Designing a nanobody against an HTH arsR-type domain-containing protein

The target is an HTH arsR-type domain-containing protein from Candidatus Woesebacteria bacterium.

Target sequence: MEDFSLRAFSSLPRLKLMICLGRGEKSVSELIEVCNLSQSAVSQHLRKLKLWNLVESHKEGRIVFYKLKNKKAAELSRKILDFLKK

Starting nanobody sequence: QVQLQESGGGLVQAGGSLRLSCAASGSVESKYTVTWYRQAPGKQREWVATMLKSGGLQYASSVEGRFTLSRDNAKNTVYLQMNSLKPEDTAVYYCNLLQGLESYWGQGTQVTVSS

Computed backbone of the complex, before any changes:
Amino acid sequence: MEDFSLRAFSSLPRLKLMICLGRGEKSVSELIEVCNLSQSAVSQHLRKLKLWNLVESHKEGRIVFYKLKNKKAAELSRKILDFLKK
Amino acid sequence: QVQLQESGGGLVQAGGSLRLSCAASGSVESKYTVTWYRQAPGKQREWVATMLKSGGLQYASSVEGRFTLSRDNAKNTVYLQMNSLKPEDTAVYYCNLLQGLESYWGQGTQVTVSS
Repeated sequence: MEDFSLRAFSSLPRLKLMICLGRGEKSVSELIEVCNLSQSAVSQHLRKLKLWNLVESHKEGRIVFYKLKNKKAAELSRKILDFLKK
Repeated sequence: QVQLQESGGGLVQAGGSLRLSCAASGSVESKYTVTWYRQAPGKQREWVATMLKSGGLQYASSVEGRFTLSRDNAKNTVYLQMNSLKPEDTAVYYCNLLQGLESYWGQGTQVTVSS
């Protein structure tokens, strides 16, 4: 396993993105509203998750949707986030 | 937890209209995003329209100009007004509600458009 997949879980924005995708695909517009980050920052995180083979995307017109390849990524992200909040 | 109930589906002649409702109950926050999807028999689920929590509206090209989103905040309900219906619009319509990091699905409502 390349260490790139482990890096996905070391970023609070990426944990949130993966949690949000846990119950189905979301558009980039929806994901931007979840993260309270700039559009460019959210897009950068999504590109990394795609590069690391954790998500896939498709277009409908001008709108880009993302979904998780494996729902366990959302479950793990939730557990990590919950641990960090104490 | 949030529960969603779609309603307003039915049988209608081509060219007709229907208004679908996505009513949310339970621990509903003041701001949320609602997205409509539809799935015809033997086909993949298809995105239809989104009302973002910011108020932004997005429509699939196949429905733009014919379908209109609106909401009633007092009732925690989002409406999809469907005009100029075509047989190709026949499907089960589902709503998805996103608040915070959680999203919820309804059970769906059948829309059938006869020629």

Nothing here is measured in a laboratory: structures and outcomes alike are computed predictions.

Problem 1. Claim: mutating the binder's leucine 98 to arginine and leucine 101 to isoleucine leaves predicted binding about equal to that of the starting design, the first incumbent. True or false?

Solution. False; predicted binding is far worse. In the incumbent's CDR3 loop, Leu98 rests against target Cys20 and Lys26, and Leu101 against target Lys16 and Ile19. The variant cannot be placed reliably. A positive charge beside target Lys26 may be unwelcome, but neither mutation is tested alone.

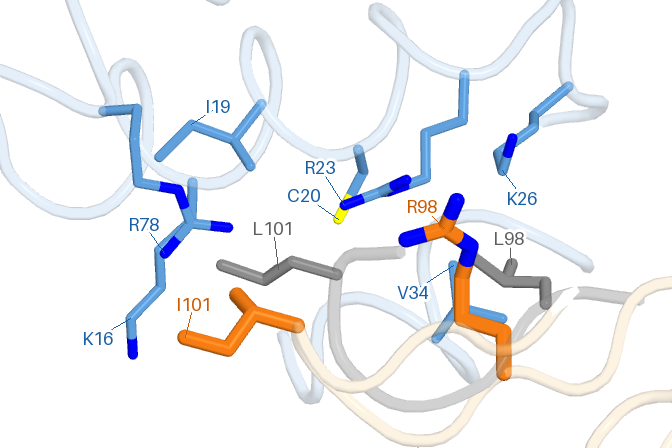
Leucine 98 to arginine and leucine 101 to isoleucine, with old side chains gray, new ones orange, and target residues including Ile19, Cys20 and Lys26 blue. Dashes in these pictures mark polar contacts in a single prediction; the text counts only contacts that most of the models share.

Problem 2. Will the target be bound less tightly after mutating leucine 52 to lysine?

Solution. Yes, far less tightly, the prediction says. Leu52, in CDR2, lies against target Ser29, Glu30 and Glu33. Lysine might seem suited to those glutamates, yet no dependable complex emerges, suggesting that leucine's nonpolar packing matters more here than opposite charge.

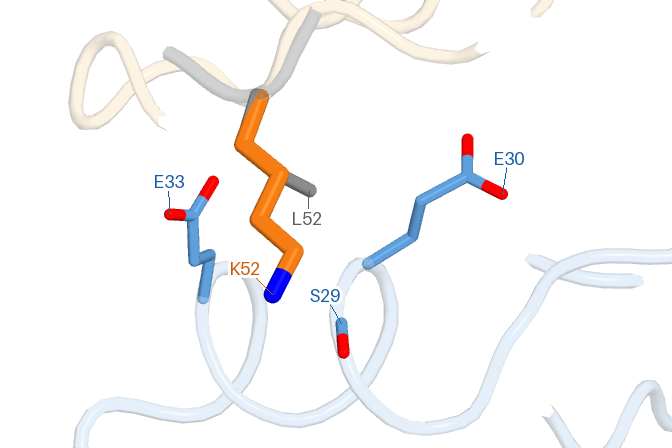
Leucine 52 to lysine, overlaid on the incumbent's pose, near target Ser29, Glu30 and Glu33.

Problem 3. What do glycine 100 to tyrosine, leucine 101 to methionine and tyrosine 104 to phenylalanine do to affinity?

Solution. They greatly reduce predicted affinity. In the incumbent, Gly100 only grazes target Val34, Tyr104 has no lasting contact, and Leu101 meets target Lys16 and Ile19. The variant's placement is uncertain, so contacts cannot identify which CDR3 mutation is responsible.

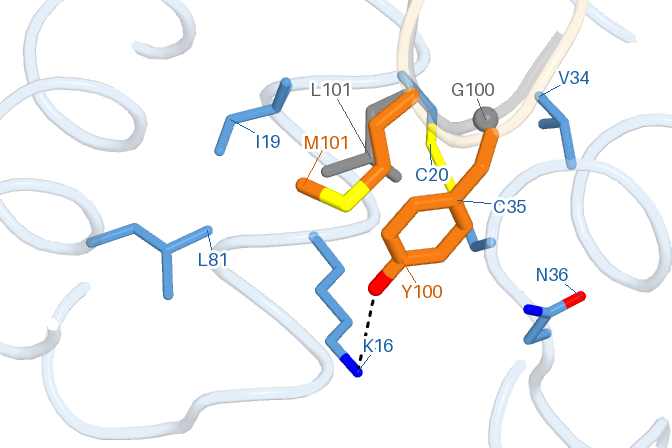
Glycine 100 to tyrosine and leucine 101 to methionine, near target Lys16, Ile19 and Val34.

Problem 4. Is it true that serine 54 to asparagine, leucine 98 to aspartate and leucine 101 to glutamate would leave binding unaffected?

Solution. No, predicted binding drops sharply. The incumbent's Ser54, in CDR2, hydrogen-bonds to target Glu33 through both backbone and side chain, while the leucines cover target Ile19 and Cys20. No convincing arrangement replaces this. Burying carboxylates on that nonpolar patch is plausibly costly, though the asparagine may contribute.

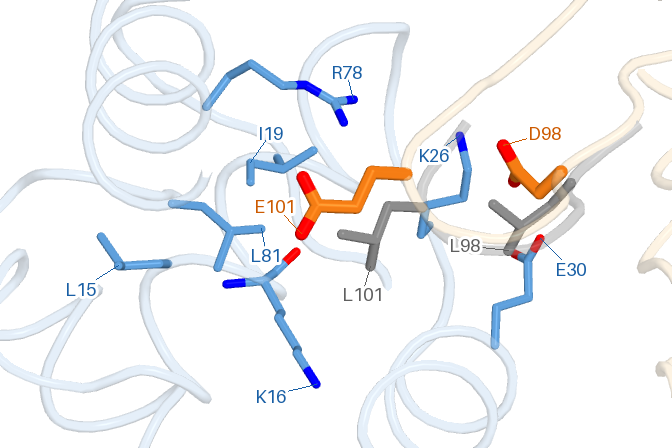
Leucine 98 to aspartate and leucine 101 to glutamate, overlaid on the incumbent's pose, near target Lys16, Ile19 and Lys26.

Problem 5. Pick the word for binding after leucine 98 to phenylalanine, glutamate 102 to leucine and serine 103 to arginine: stronger or weaker?

Solution. Much weaker, as modelled, with no trustworthy pose. Leucine cannot keep binder Glu102's salt bridge to target Arg78, and arginine brings positive charge where binder Ser103 hydrogen-bonds to target Lys26. Either could hurt, as could the bulkier ring.

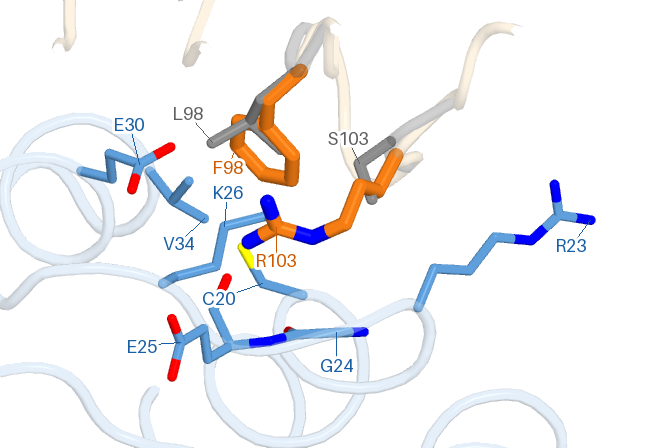
Leucine 98 to phenylalanine and serine 103 to arginine, overlaid on the incumbent's pose, near target Cys20, Arg23 and Lys26.

Problem 6. Does combining leucine 52 to asparagine, leucine 98 to phenylalanine and tyrosine 104 to phenylalanine improve binding?

Solution. No, a large regression is predicted, and the starting design remains the incumbent. The binder exchanges two packing leucines for a polar amide and a rigid ring, and its position becomes unclear. Its Phe98 recurs from step 5, which is suspicious but not proof.

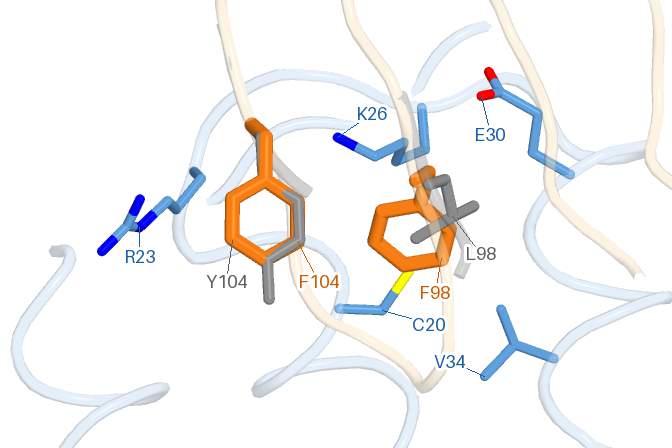
Leucine 98 to phenylalanine and tyrosine 104 to phenylalanine, overlaid on the incumbent's pose, near target Cys20, Arg23 and Lys26.

Problem 7. Claim: the threonine 35 to arginine variant and the incumbent bind about equally. True or false?

Solution. False; the variant is predicted to bind better and becomes the incumbent. Thr35, in CDR1, hydrogen-bonds to target Glu30. The longer, positive arginine lies along that glutamate, forms a salt bridge with it and hydrogen-bonds to the backbone of target Glu25. Binder Tyr37 and Thr50 also gain hydrogen bonds to target Glu25 and Glu30 respectively. This network probably explains the gain, although nearby packing shifts too.

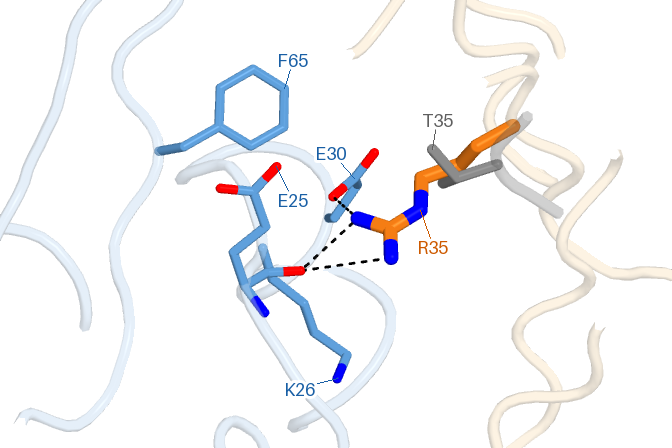
Threonine 35 to arginine, near target Glu25, Lys26 and Glu30.

Problem 8. Will the target be bound less tightly after tyrosine 32 to asparagine and threonine 33 to valine?

Solution. No, more tightly by prediction, and both CDR1 mutations are carried forward. Binder position 32 has no persistent contact before or after. Binder Val33 gives up threonine's hydrogen bond to target Glu33 and merely brushes target Glu30, Glu33 and Val34. The contacts do not explain this gain.

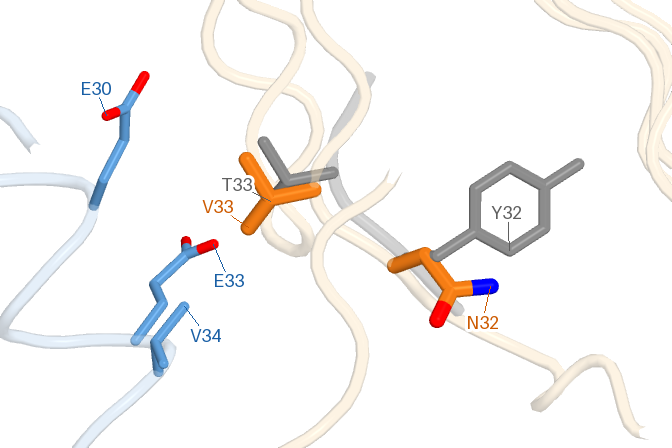
Tyrosine 32 to asparagine and threonine 33 to valine, with target Glu30, Glu33 and Val34.

Problem 9. What do leucine 52 to isoleucine, leucine 101 to phenylalanine and serine 103 to tyrosine do to affinity?

Solution. They reduce computed affinity severely. The incumbent's Leu52 sits against target Ser29, Glu30 and Glu33, its Leu101 now against target Ile19 and Cys20, and its Ser103 against target Arg23. Altered branching or added bulk might spoil the fit, but without a reliable structure that is conjecture.

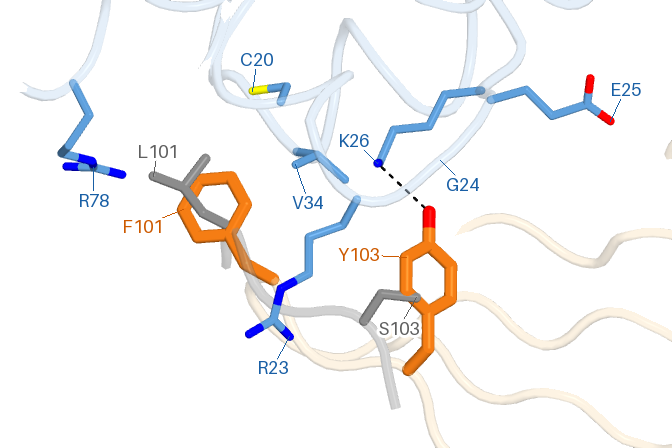
Leucine 101 to phenylalanine and serine 103 to tyrosine, near target Cys20, Arg23 and Arg78.

Problem 10. Is it true that reverting arginine 35 to threonine would leave binding unaffected?

Solution. No, predicted binding falls steeply. Threonine hydrogen-bonds to target Glu30 but makes neither the salt bridge nor the bond to target Glu25's backbone. Binder Tyr37 and Thr50 lose their hydrogen bonds as well. A salt bridge gained between binder Glu102 and target Arg78 apparently cannot compensate.

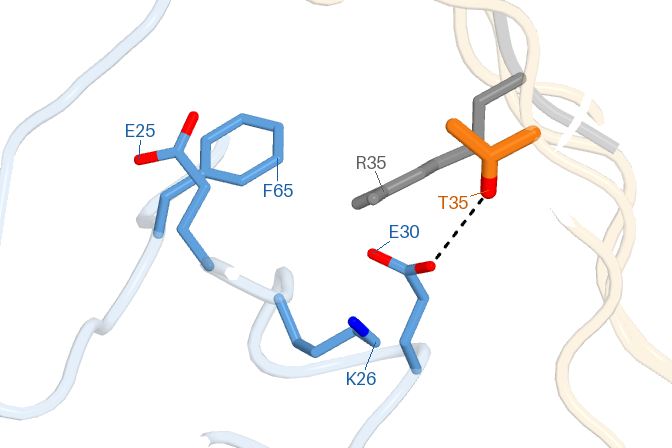
Arginine 35 to threonine, near target Glu25, Lys26 and Glu30.

Problem 11. Is binding stronger or weaker after arginine 35 to threonine, glycine 100 to serine and serine 103 to aspartate?

Solution. Far weaker in the prediction, with no settled placement. The binder loses arginine's links to target Glu25 and Glu30, which step 10 suggests is damaging enough. The effects of the CDR3 mutations, beside target Val34 and Arg23, cannot be separated out.

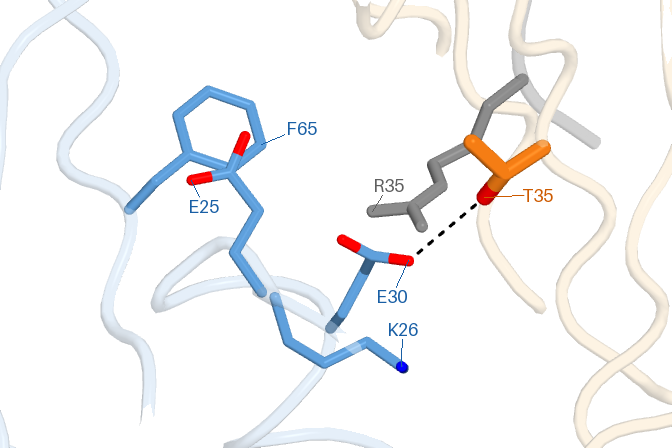
Arginine 35 to threonine, with target Glu25, Glu30 and Phe65.

Problem 12. Does glycine 100 to valine with leucine 101 to valine improve binding?

Solution. No; predicted binding is about the same, and the incumbent stays. Binder Val100 only skims target Ile19, Cys20 and Val34, while binder Val101 leaves target Ile19 and Cys20 for Arg78. Packing gains and losses may roughly cancel.

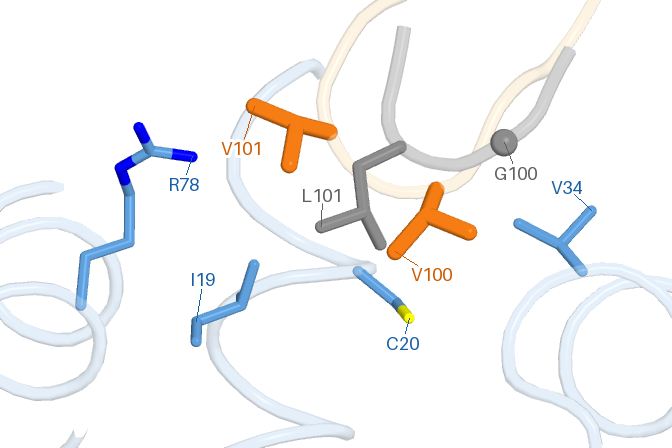
Glycine 100 to valine and leucine 101 to valine, near target Ile19, Cys20, Val34 and Arg78.

Problem 13. Claim: a variant with arginine 35 to threonine and serine 103 to aspartate binds about as well as the incumbent. True or false?

Solution. False; it is expected to bind far worse. Binder Asp103 stays against target Arg23 and adds a salt bridge to target Lys26. However, the network around target Glu25 and Glu30 unravels as in step 10, which probably outweighs the new charge pair.

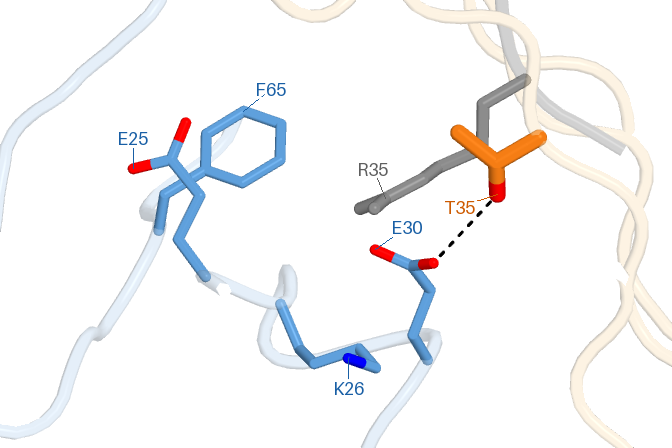
Arginine 35 to threonine, beside target Glu25, Lys26 and Glu30.

Problem 14. Will the target be bound less tightly after valine 28 to isoleucine, glycine 100 to phenylalanine and leucine 101 to phenylalanine?

Solution. No, modelled binding is tighter, and all three mutations join the incumbent. Where glycine has no side chain, binder Phe100 nestles against target Lys16, Ile19, Cys20, Cys35 and Leu81. Binder Phe101 keeps target Ile19 and trades Cys20 for Arg78, while binder Ile28 makes no regular contact. Covering this largely nonpolar helical patch is a likely benefit, but no mutation is isolated. Rings at these positions fare badly in other combinations in steps 3 and 9, so aromatic character alone is not sufficient.

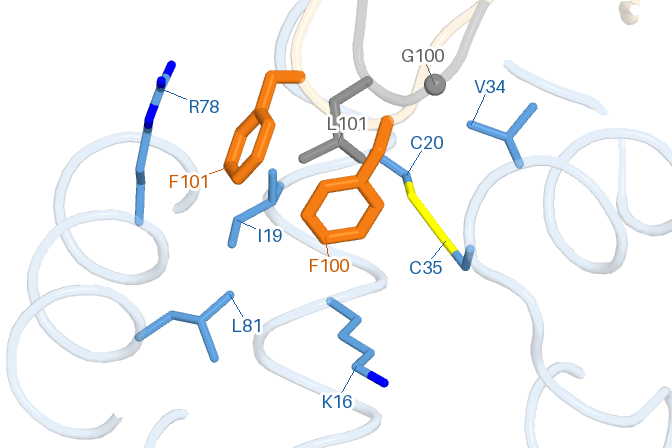
Glycine 100 to phenylalanine and leucine 101 to phenylalanine, near target Ile19, Cys20, Cys35, Arg78 and Leu81.

Problem 15. What does leucine 98 to serine do to affinity?

Solution. It greatly reduces predicted affinity. The incumbent's Leu98 presses against target Lys26, Glu30 and Val34, whereas small, polar serine scarcely reaches that lysine and valine. This lone mutation suggests that the position needs nonpolar bulk.

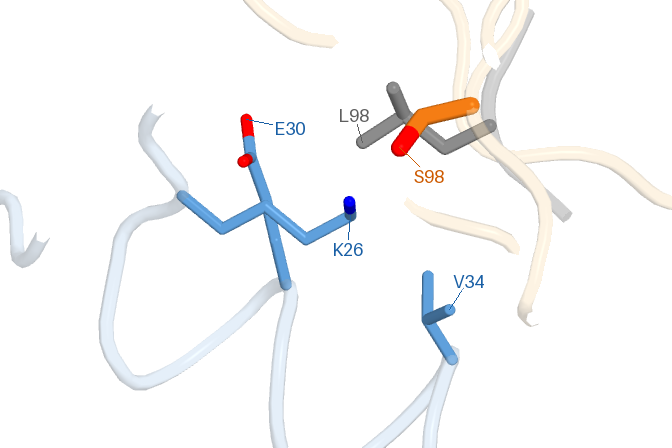
Leucine 98 to serine, near target Lys26, Glu30 and Val34.

Problem 16. Is it true that arginine 35 to asparagine would leave binding unaffected?

Solution. No, computed binding drops. Like threonine, asparagine hydrogen-bonds to target Glu30 without the salt bridge or the bond to target Glu25's backbone, and binder Thr50 loses its hydrogen bond. Polarity alone seems unable to replace arginine's charge and reach.

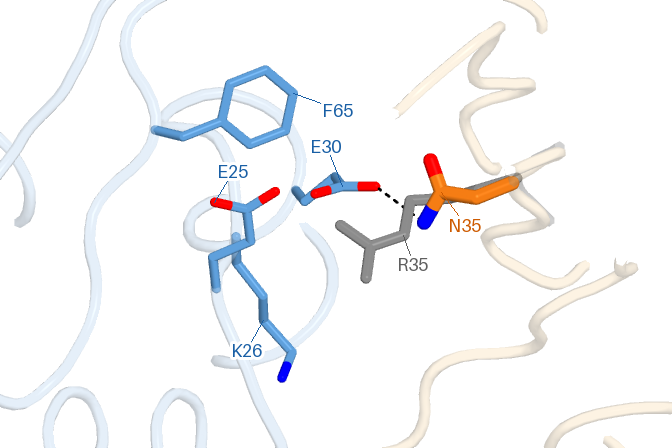
Arginine 35 to asparagine, near target Glu25, Lys26 and Glu30.

The best design comes from step 14 and is predicted to bind far better than the start, with a confidently modelled interface. Its new residues are Ile28, Asn32, Val33, Arg35, Phe100 and Phe101.

Final nanobody sequence: QVQLQESGGGLVQAGGSLRLSCAASGSIESKNVVRWYRQAPGKQREWVATMLKSGGLQYASSVEGRFTLSRDNAKNTVYLQMNSLKPEDTAVYYCNLLQFFESYWGQGTQVTVSS

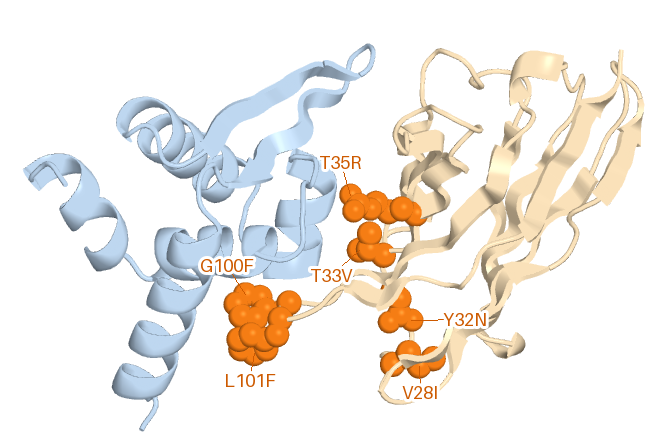
The whole final complex, with the target pale blue, the binder pale orange and side chains that differ from the start as orange spheres.

The predictions favor a long, positive side chain at binder position 35, where arginine engages target Glu25 and Glu30 with support from binder Tyr37 and Thr50. They also favor leucine at binder positions 52 and 98. Single mutations support all three choices. Phenylalanines at binder positions 100 and 101, covering the patch around target Ile19, are favored only as a group with Ile28, and binder Asn32 and Val33 only as a pair. The modelled interface also retains binder Trp47 against target Glu60, Ile63 and Phe65, with hydrogen bonds from binder Lys53 and Ser54 to target Glu33 and from binder Gln58 to target Ser29.

In the binder, the predictions argue against short, neutral residues at 35, lysine at 52 and serine at 98. Less directly, since the evidence comes from combined mutations, they discourage charge at 98 or 101 and phenylalanine at 98.